Binder substitutions against a Hemiselmis AD domain-containing protein

A tyrosine on a β-strand marks the site studied here, on an AD domain-containing protein from Hemiselmis. The binder, a 70-residue miniprotein, starts with a short strand paired alongside it and two helices covering the neighbouring surface. All structures and binding outcomes below are computer predictions, not measurements.

Target sequence: MADTQPSQDWCGMTVSFSLKADPSNPITAEVFTFDPESKTLVLIENKVGAHIASYRYVRVPAMDLSTVRLSGSANPPEPMPPLTPQIMKRIRDKEREAVDKERLRCNETIGSGIAHEIQVLFNGLAKTMQCKWKDKDIVVDYERGDGGVRISPPYTSDKVQGGHAELVTYVKKVLEGERVKLRI

Starting binder: MSAFDLDFSKLDLSNAEKRLAAYLFLRYLRDLQPYFDEMESGESDEAVRLVNARREVVIDFVAELHRRRR

Predicted structure:
């Protein structure tokens, strides 16, 4: 049972397996490495001769381990090329900056305590309009001088309010369309 | 989670540079381990966005190192 678990001994071998979510489409690839800390299997895909086109990252919980088949011989992967401490600091700073920026954007565009179907509704509206969350309300065109339009729970046309009648009418129309598309 | 890809098909990188990107991205996925299950369903927009932000940083960084060596 546990002897089918990914391990570092798989490096360089060819693995075949199916994902739990997609059992009819097996994956066959060379194993680059396995990280037990993140439970991530890293595969080499789309190889053209000696040139690698992509790496594929697969989480062990997503794998149907009963379908795992291994072949070939294990080889340790070549290690990460060394970087100077100055360069390592630069990449860590770039990472922190990018993550902090994206988390700030997420605070405005991913609702806290919002049902999944309502977040999908928000995402649909946000494709064509400037949207953010304000508590449980969706705020549209919020940089207008009048504060834009608000859509309150339960996010139906009658809950669309704002100071500009033309914008309110437009938002109601888009909202109704998105709700029909999502069947809610 | 379905599989993520680091796609180098449009980049002129050596295999050593691709390996560096692969290890850097793997390191970043460790920090997102609590959100991994949510990414498989697509229901955790935050986790997907954070993974994508880190992927972009890794790719841009390795591409910049490549350009400086030329």
């Amino acid at each position: 049972m546990a002897d089918t678990q990914p391990s570092q001994d798989w490096c360089g071998m060819t693995v075949s397996f199916s994902l739990k979510a997609d059992p009819s489409n097996p994956i066959t690839a060379e194993v680059f490495t396995f990280d037990p800390e993140s439970k991530t299997l890293v595969l080499i895909e789309n190889k053209v001769g000696a040139h690698i086109a992509s790496y594929r990252y697969v989480r062990v919980p997503a794998m149907d381990l009963s379908t795992v088949r291994l072949s070939g011989s294990a080889n340790p992967p070549e290690p990460m090329p060394p970087l100077t401490p100055q360069i390592m600091k630069r990449i860590r700073d770039k990472e922190r900056e990018a993550v902090d920026k994206e988390r700030l954007r997420c605070n405005e565009t991913i609702g806290s305590g919002i049902a999944h179907e309502i977040q999908v509704l928000f995402n649909g509206l946000a494709k064509t309009m400037q949207c953010k969350w304000k508590d449980k309300d969706i705020v549209v065109d919020y940089e207008r001088g009048d504060g834009g339009v608000r859509i309150s729970p339960p996010y139906t046309s009658d809950k669309v309010q704002g100071g500009h009648a033309e914008l309110v009418t437009y938002v109601k129309k888009v909202l109704e369309g998105e709700r029909v598309k999502l069947r809610i | 989670m379905s599989a993520f890809d680091l796609d180098f098909s449009k980049l002129d990188l050596s295999n050593a540079e691709k390996r560096l990107a692969a290890y850097l991205f793997l390191r970043y996925l460790r920090d997102l381990q609590p959100y991994f299950d949510e990414m498989e369903s697509g229901e955790s927009d935050e986790a997907v966005r954070l993974v994508n932000a880190r992927r972009e940083v890794v790719i841009d960084f390795v591409a910049e190192l490549h350009r400086r060596r030329r």

That tyrosine is target Tyr57. Substitutions are always in the binder, and each mutant is built from and compared with the reference, the best design so far.

1. Problem: The mutant carries Asn15Glu, Gln33Leu, Pro34Arg and Val57Ile. Asn15 touches target Ala50 and Ile52, Gln33 target Ser38, and Val57 target Lys94 and Glu95; Pro34 has no lasting contact. How does it compare? Solution: It ranks higher and becomes the reference. Glu15 hydrogen-bonds to target His51 and the Ile52 backbone, Leu33 stays against Ser38, Ile57 meets Ala98, and Arg34 finds no partner. Better anchoring of the target loop may help, as may removing a proline from a helix, but neither is isolated.

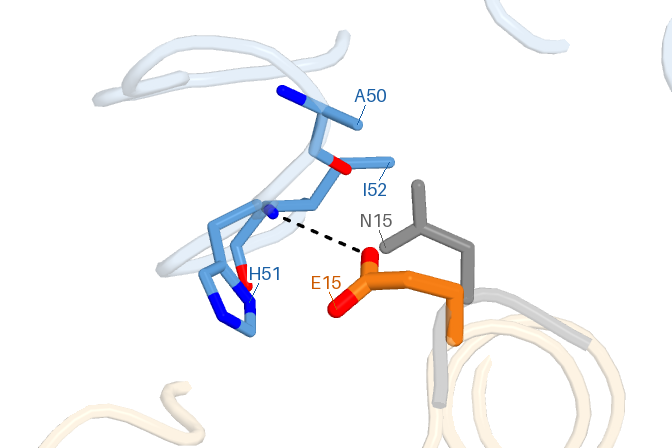
Asn15Glu beside target Ala50, His51 and Ile52, with the old side chain gray, the new one orange and target residues blue. Dashes in these pictures mark polar contacts in a single prediction; the text follows the consensus of the predictions, so the two can differ.

2. Problem: Consider Asp5Glu, Lys18Asn, Ile57Leu and Arg68Gln. Lys18 hydrogen-bonds to the target's Ile52 backbone, and Ile57 touches its Ala98. Asp5 and Arg68 lie near like charges, target Glu45 and Arg90. What follows? Solution: Predicted binding is much weaker. Asn18 keeps the hydrogen bond and adds target Tyr55, and Leu57 reaches Lys94 and Glu95. However, the binder's Glu15 loses its hold on target His51 and Ile52, which may outweigh those gains.

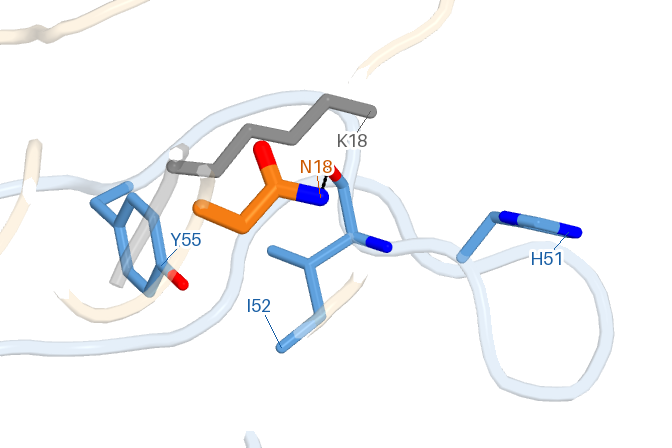
Lys18Asn with target His51, Ile52 and Tyr55.

3. Problem: Asp5Glu is paired with Arg49Phe. Asp5 sits near target Glu45, while Arg49 forms a salt bridge with target Glu102, close to Arg105. Where does this mutant rank? Solution: Lower than the reference. Glu5 hydrogen-bonds to target Ser54 but remains near Glu45, and Phe49 lies against Val99 and Glu102. The ring may be a poor exchange for the salt bridge.

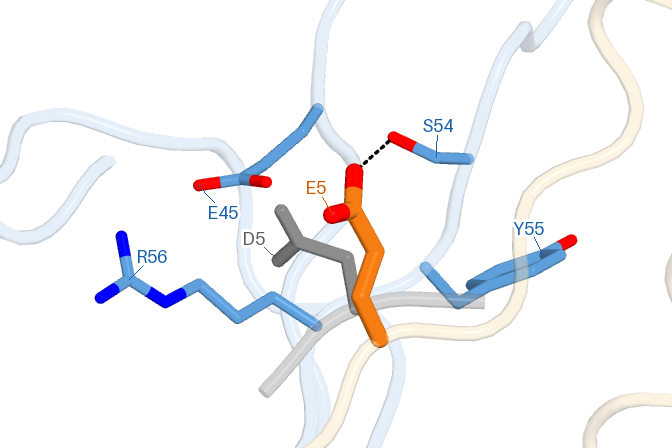
Asp5Glu among target Glu45, Ser54, Tyr55 and Arg56.

4. Problem: Glu15 holds target His51 and Ile52, and Tyr28 rests on target Glu95. What do Glu15Thr and Tyr28Arg do? Solution: By the model, the mutant is far less likely to bind, and it has no reliable placement to inspect. Threonine may be too short to reach target His51, while arginine could be repelled by target Arg92.

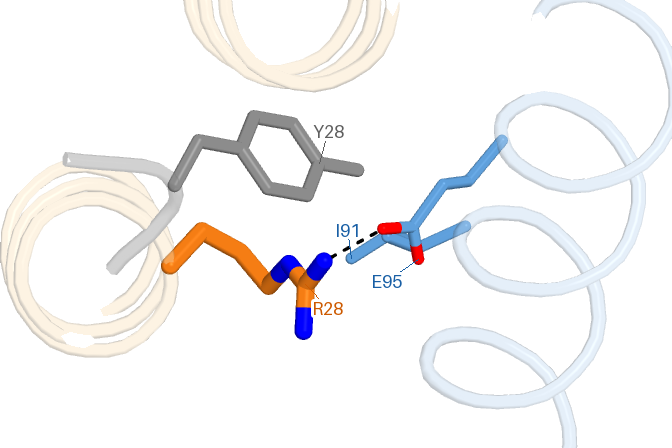
Tyr28Arg near target Ile91 and Glu95.

5. Problem: Glu15Lys reverses the charge beside target His51, and Phe25Tyr adds a hydroxyl to a ring touching target Tyr57. What is the outcome? Solution: The mutant falls far behind in the prediction, with its position on the target uncertain. Lysine cannot accept a hydrogen bond as glutamate does, a plausible cause, though the hydroxyl could also interfere.

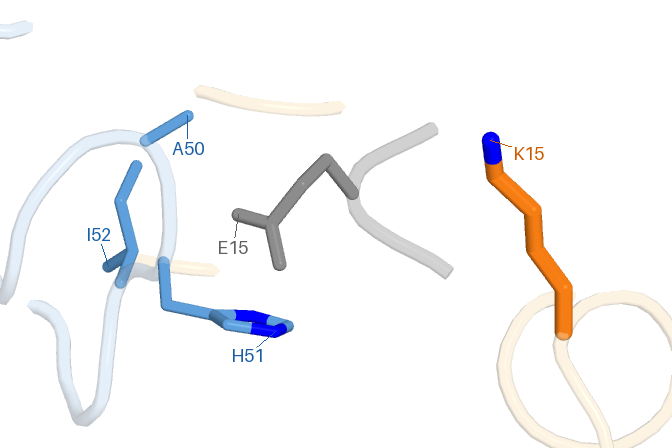
Glu15Lys, overlaid on the reference pose, with target Ala50, His51 and Ile52.

6. Problem: Glu15Met alters the partner of target His51, and Leu26Phe enlarges a residue nestled among target Asp35, Thr40, Val42 and Tyr57. How does the pair fare? Solution: It ranks far lower, and no dependable complex emerges. Phenylalanine may crowd that niche. Every replacement of Glu15 so far has fared badly, suggesting that its carboxylate matters, although each came with another substitution.

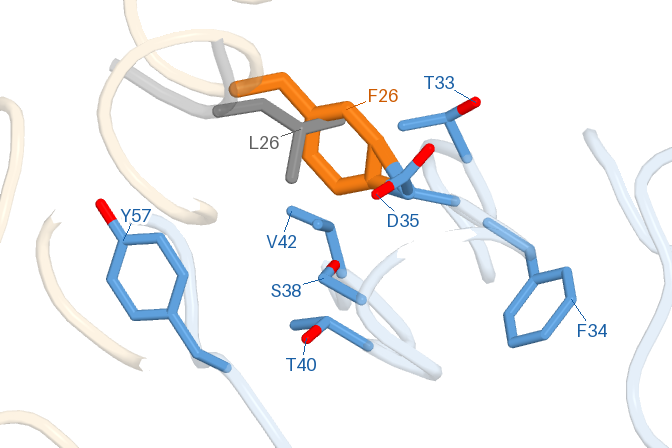
Leu26Phe among target Asp35, Thr40, Val42 and Tyr57.

7. Problem: Leu6 pairs with target Tyr55 through the backbone, and Arg68 lies near target Arg90. What is predicted for Leu6Phe with Arg68Ile? Solution: Much weaker binding. Phe6 keeps the backbone bond, Ile68 only grazes target Arg90, and the binder's Arg30 stops resting on target Glu37. These modest shifts do not explain so large a drop.

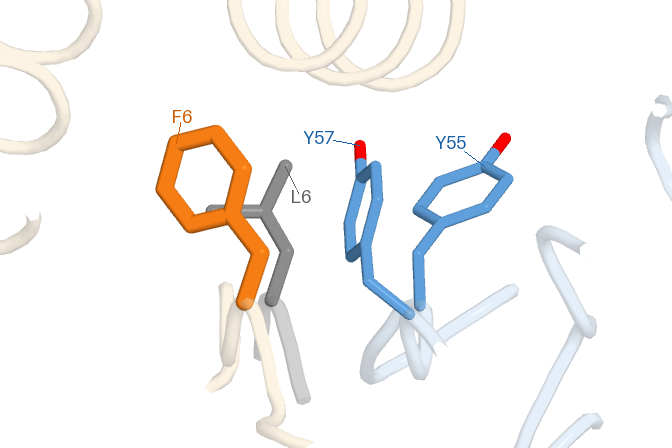
Leu6Phe beside target Tyr55 and Tyr57.

8. Problem: Tyr23Asp and Tyr28Leu remove two aromatic rings, the first touching target Phe32 and Met80, the second target Glu95. How does the model respond? Solution: The mutant comes out ahead and is the new reference. Asp23 only brushes target Met80, but Leu28 settles against Ile91 and Arg92. Leucine probably suits this greasy stretch of target helix, though the two substitutions share the credit.

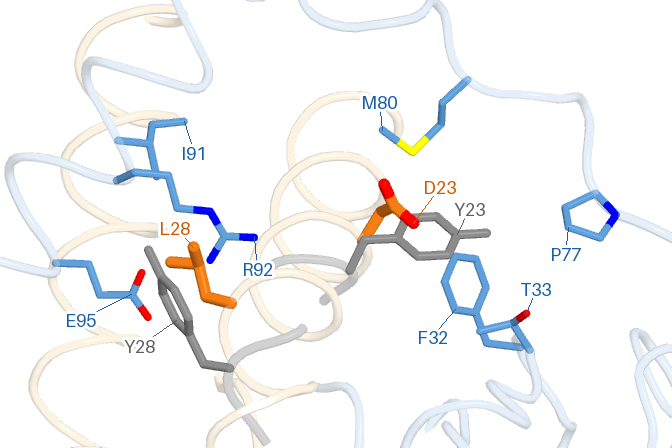
Tyr28Leu and Tyr23Asp with target Phe32, Met80, Ile91, Arg92 and Glu95.

9. Problem: Leu20 contacts target Met80 and Leu83, while Arg27 skims target Met88 and Arg92. What happens with Leu20Thr and Arg27Trp? Solution: Predicted binding is stronger, so both are carried forward. Thr20 makes little contact, but Trp27 lies against target Met88, Ile91 and Arg92, and the binder's Ala22 and Asp23 now meet target Phe32. The likely gain is a broad ring covering nonpolar surface where two positive charges once faced each other.

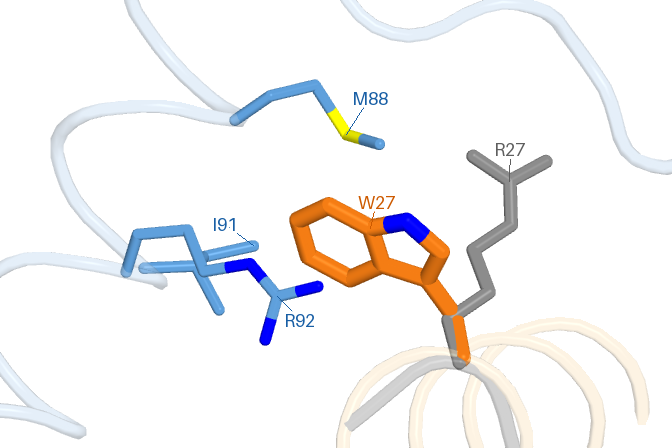
Arg27Trp against target Met88, Ile91 and Arg92.

10. Problem: Take Leu26Lys, Leu29Tyr, Arg30Lys and Arg49Lys. Leu26 sits by target Val42 and Tyr57, and Leu29 grazes that tyrosine. Arg30 forms salt bridges with target Asp35 and Glu37, and Arg49 with Glu102. What results? Solution: The mutant ranks far lower and cannot be placed with confidence. Burying a charge at binder position 26 is a likely cost, but any of the four could contribute.

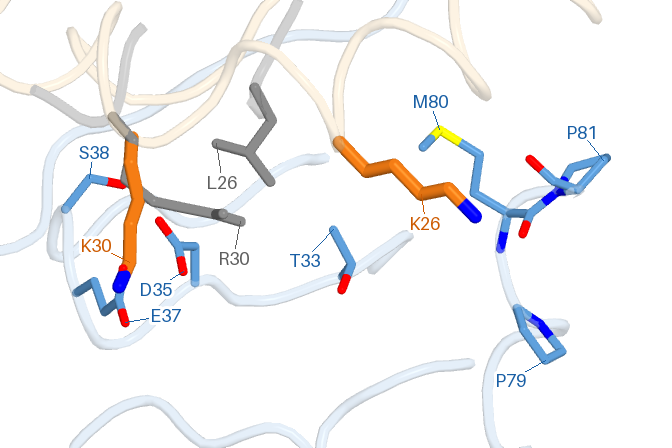
Leu26Lys and Arg30Lys, overlaid on the reference pose, near target Thr33, Asp35, Glu37 and Met80.

11. Problem: Arg19 touches target Phe32 and pairs with Glu78, while Leu28 contacts target Ile91, Arg92 and Glu95. How do Arg19Leu and Leu28Ile compare? Solution: The model finds binding far less likely and settles on no clear arrangement. Leucine cannot form the salt bridge, and isoleucine, branched near the backbone, may fit the target helix less well.

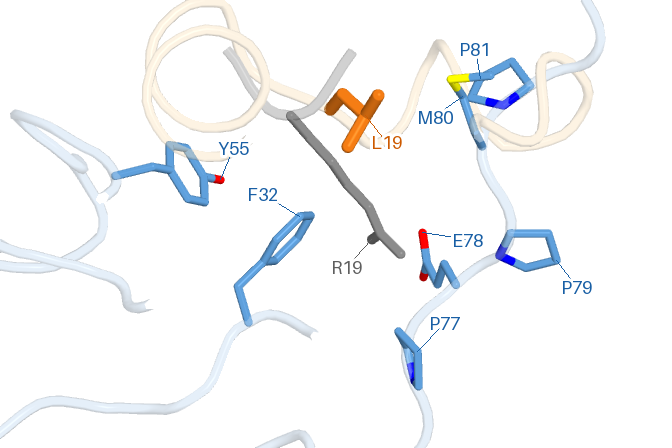
Arg19Leu, overlaid on the reference pose, near target Phe32, Tyr55 and Glu78.

12. Problem: Neither Asp45 nor Arg68 of the binder now keeps a contact with the target. What is the effect of Asp45Glu and Arg68Ala? Solution: The ranking is essentially unchanged, and the reference stays. The new residues also lack lasting contacts, which probably explains the tolerance.

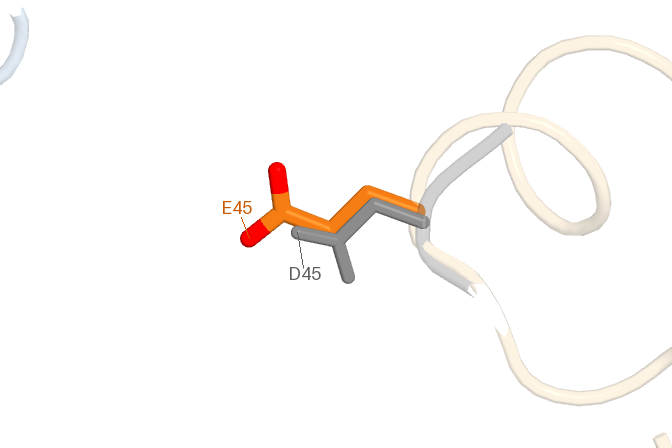
Asp45Glu, with no target residue close enough to draw.

13. Problem: This mutant combines Ala21Gly, Asp37Glu, Glu46Ser and Arg54Ala. Ala21 brushes target Tyr57 and Glu46 touches target Cys106; Asp37 and Arg54 form salt bridges with target Arg59 and Glu95, respectively. How does it fare? Solution: It comes out far behind in the prediction, without a trustworthy pose. Alanine gives up the bridge to target Glu95 and glycine may loosen the binder's first helix, but the causes cannot be separated.

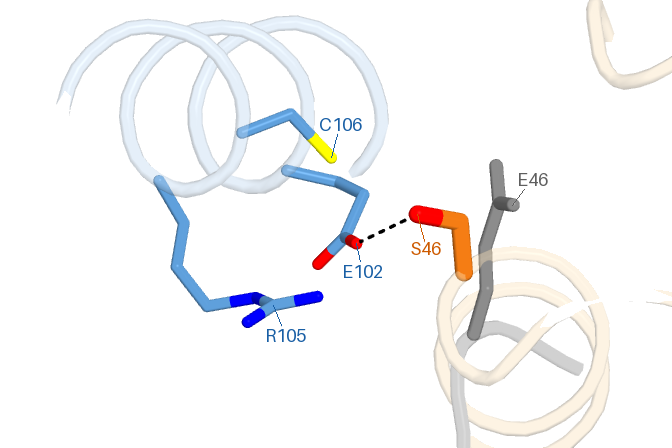
Glu46Ser near target Glu102, Arg105 and Cys106.

14. Problem: Ser2 and Asp37 both engage target Arg59, by a backbone hydrogen bond and a salt bridge, respectively. What do Ser2Ala and Asp37Glu change? Solution: Predicted binding is about the same, and neither is adopted. Ala2 keeps the backbone bond, while Glu37 switches to target Lys39, apparently an even trade. Asp37Glu alone is therefore unlikely to explain mutant 13.

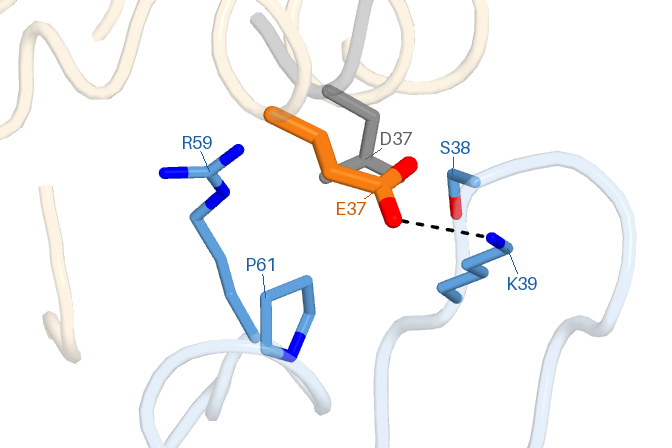
Asp37Glu with target Ser38, Lys39, Arg59 and Pro61.

15. Problem: Consider Phe8Trp, Asp23Trp, Trp27Asp and Leu28Tyr. Phe8 touches target Ala53 and Tyr55, Asp23 target Phe32 and Met80, and Trp27 and Leu28 the target helix around Ile91. Where does the mutant rank? Solution: Far lower, with no convincing placement. Aspartate probably cannot cover the nonpolar patch as Trp27 does, and the added bulk elsewhere may compound the loss.

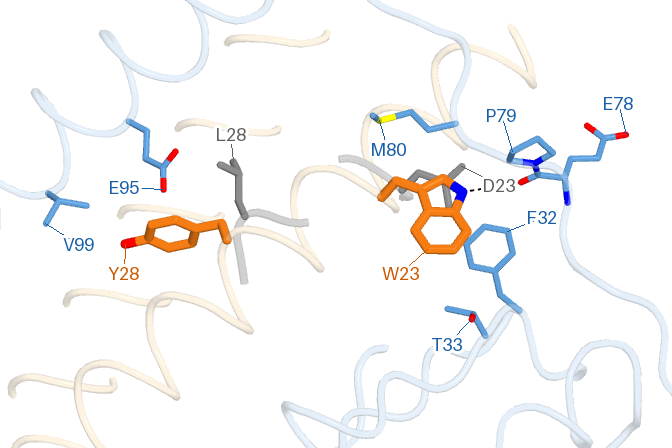
Asp23Trp and Leu28Tyr with target Phe32, Met80, Glu95 and Val99.

16. Problem: Phe4 pairs its backbone with target Tyr57 and leans on that residue, while Phe61 contacts target Leu83, Ile87 and Ile91. What follows from Phe4Asp and Phe61Leu? Solution: Binding is predicted to be much weaker, and the pose is unresolved. Both substitutions shrink nonpolar surface, so either could be responsible.

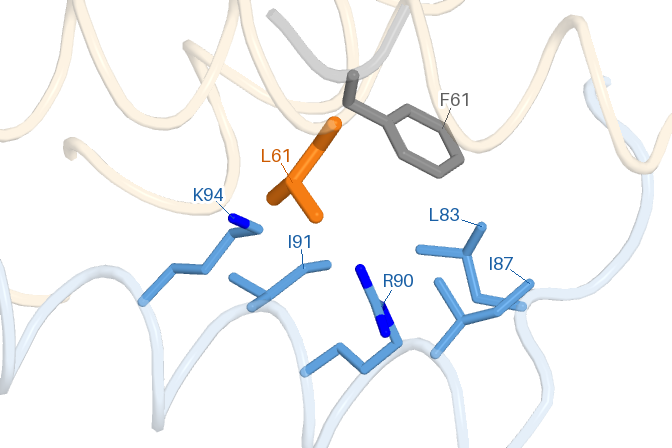
Phe61Leu near target Leu83, Ile87, Ile91 and Lys94.

17. Problem: Arg19 bridges to target Glu78 beside Phe32, and Arg34 only skims target Glu37. How do Arg19Lys and Arg34Tyr perform? Solution: The mutant ranks far lower. Lys19 still touches target Phe32 but loses the salt bridge, and Tyr34 has no lasting partner. Together with mutant 11, this suggests that arginine's reach and hydrogen-bonding geometry matter beyond its charge.

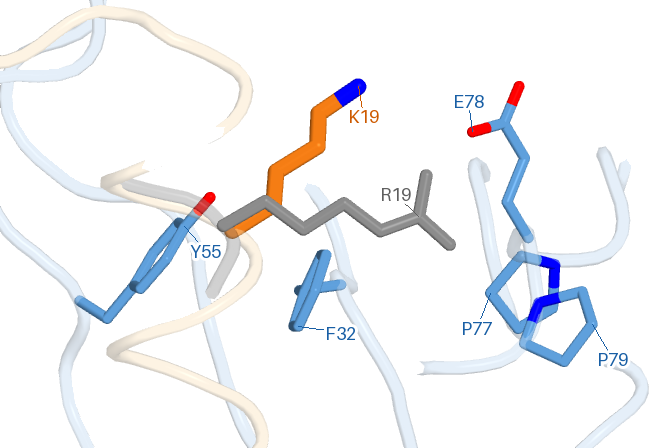
Arg19Lys near target Phe32, Tyr55 and Glu78.

18. Problem: Phe4 leans on target Tyr57, and Leu33 contacts target Ser38, Thr40 and Arg59. What is the result of Phe4Glu with Leu33Tyr? Solution: By the model, the mutant is less likely to bind. Glu4 keeps the backbone bond but not the side-chain packing, and Tyr33 retains only target Arg59. Lost packing at either position could account for the decline.

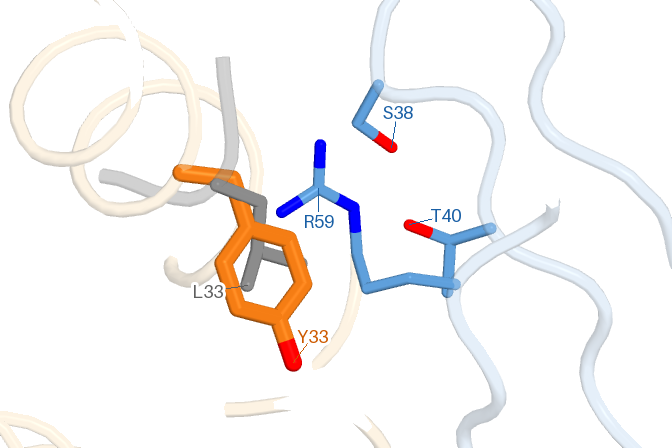
Leu33Tyr with target Ser38, Thr40 and Arg59.

The best design overall is mutant 9, which ranks far above the start and has a confidently predicted interface. It carries Asn15Glu, Leu20Thr, Tyr23Asp, Arg27Trp, Tyr28Leu, Gln33Leu, Pro34Arg and Val57Ile.

Final binder: MSAFDLDFSKLDLSEAEKRTAADLFLWLLRDLLRYFDEMESGESDEAVRLVNARREIVIDFVAELHRRRR

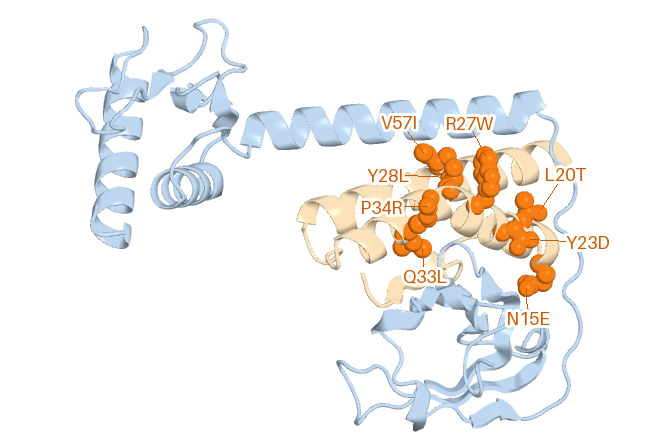
The final complex, with the target pale blue, the binder pale orange and side chains that differ from the start as orange spheres.

What does this target want from a binder? Since substitutions were tested in groups, single-position preferences are inferences. The predictions favor a binder strand paired with the target backbone from Ala53 to Arg59, with Phe4, Phe25 and Leu26 gathered around target Tyr57 and Leu33 beside target Thr40. They also favor nonpolar cover for the target helix around Ile91, supplied by Trp27, Leu28 and Phe61.

Around these patches, the favored polar partners are binder Glu15 for target His51, Arg19 for Glu78, Arg30 for Asp35 and Glu37, Arg49 for Glu102, and Arg54 for Glu95. Binder positions 2, 45 and 68 appear tolerant of the mild changes in mutants 12 and 14, and position 37 accepts either acid. The predictions argue against charges at binder positions 4, 26 and 27, larger rings at 6, 26 and 33, and replacing Glu15 or Arg19, even with a change as mild as arginine to lysine.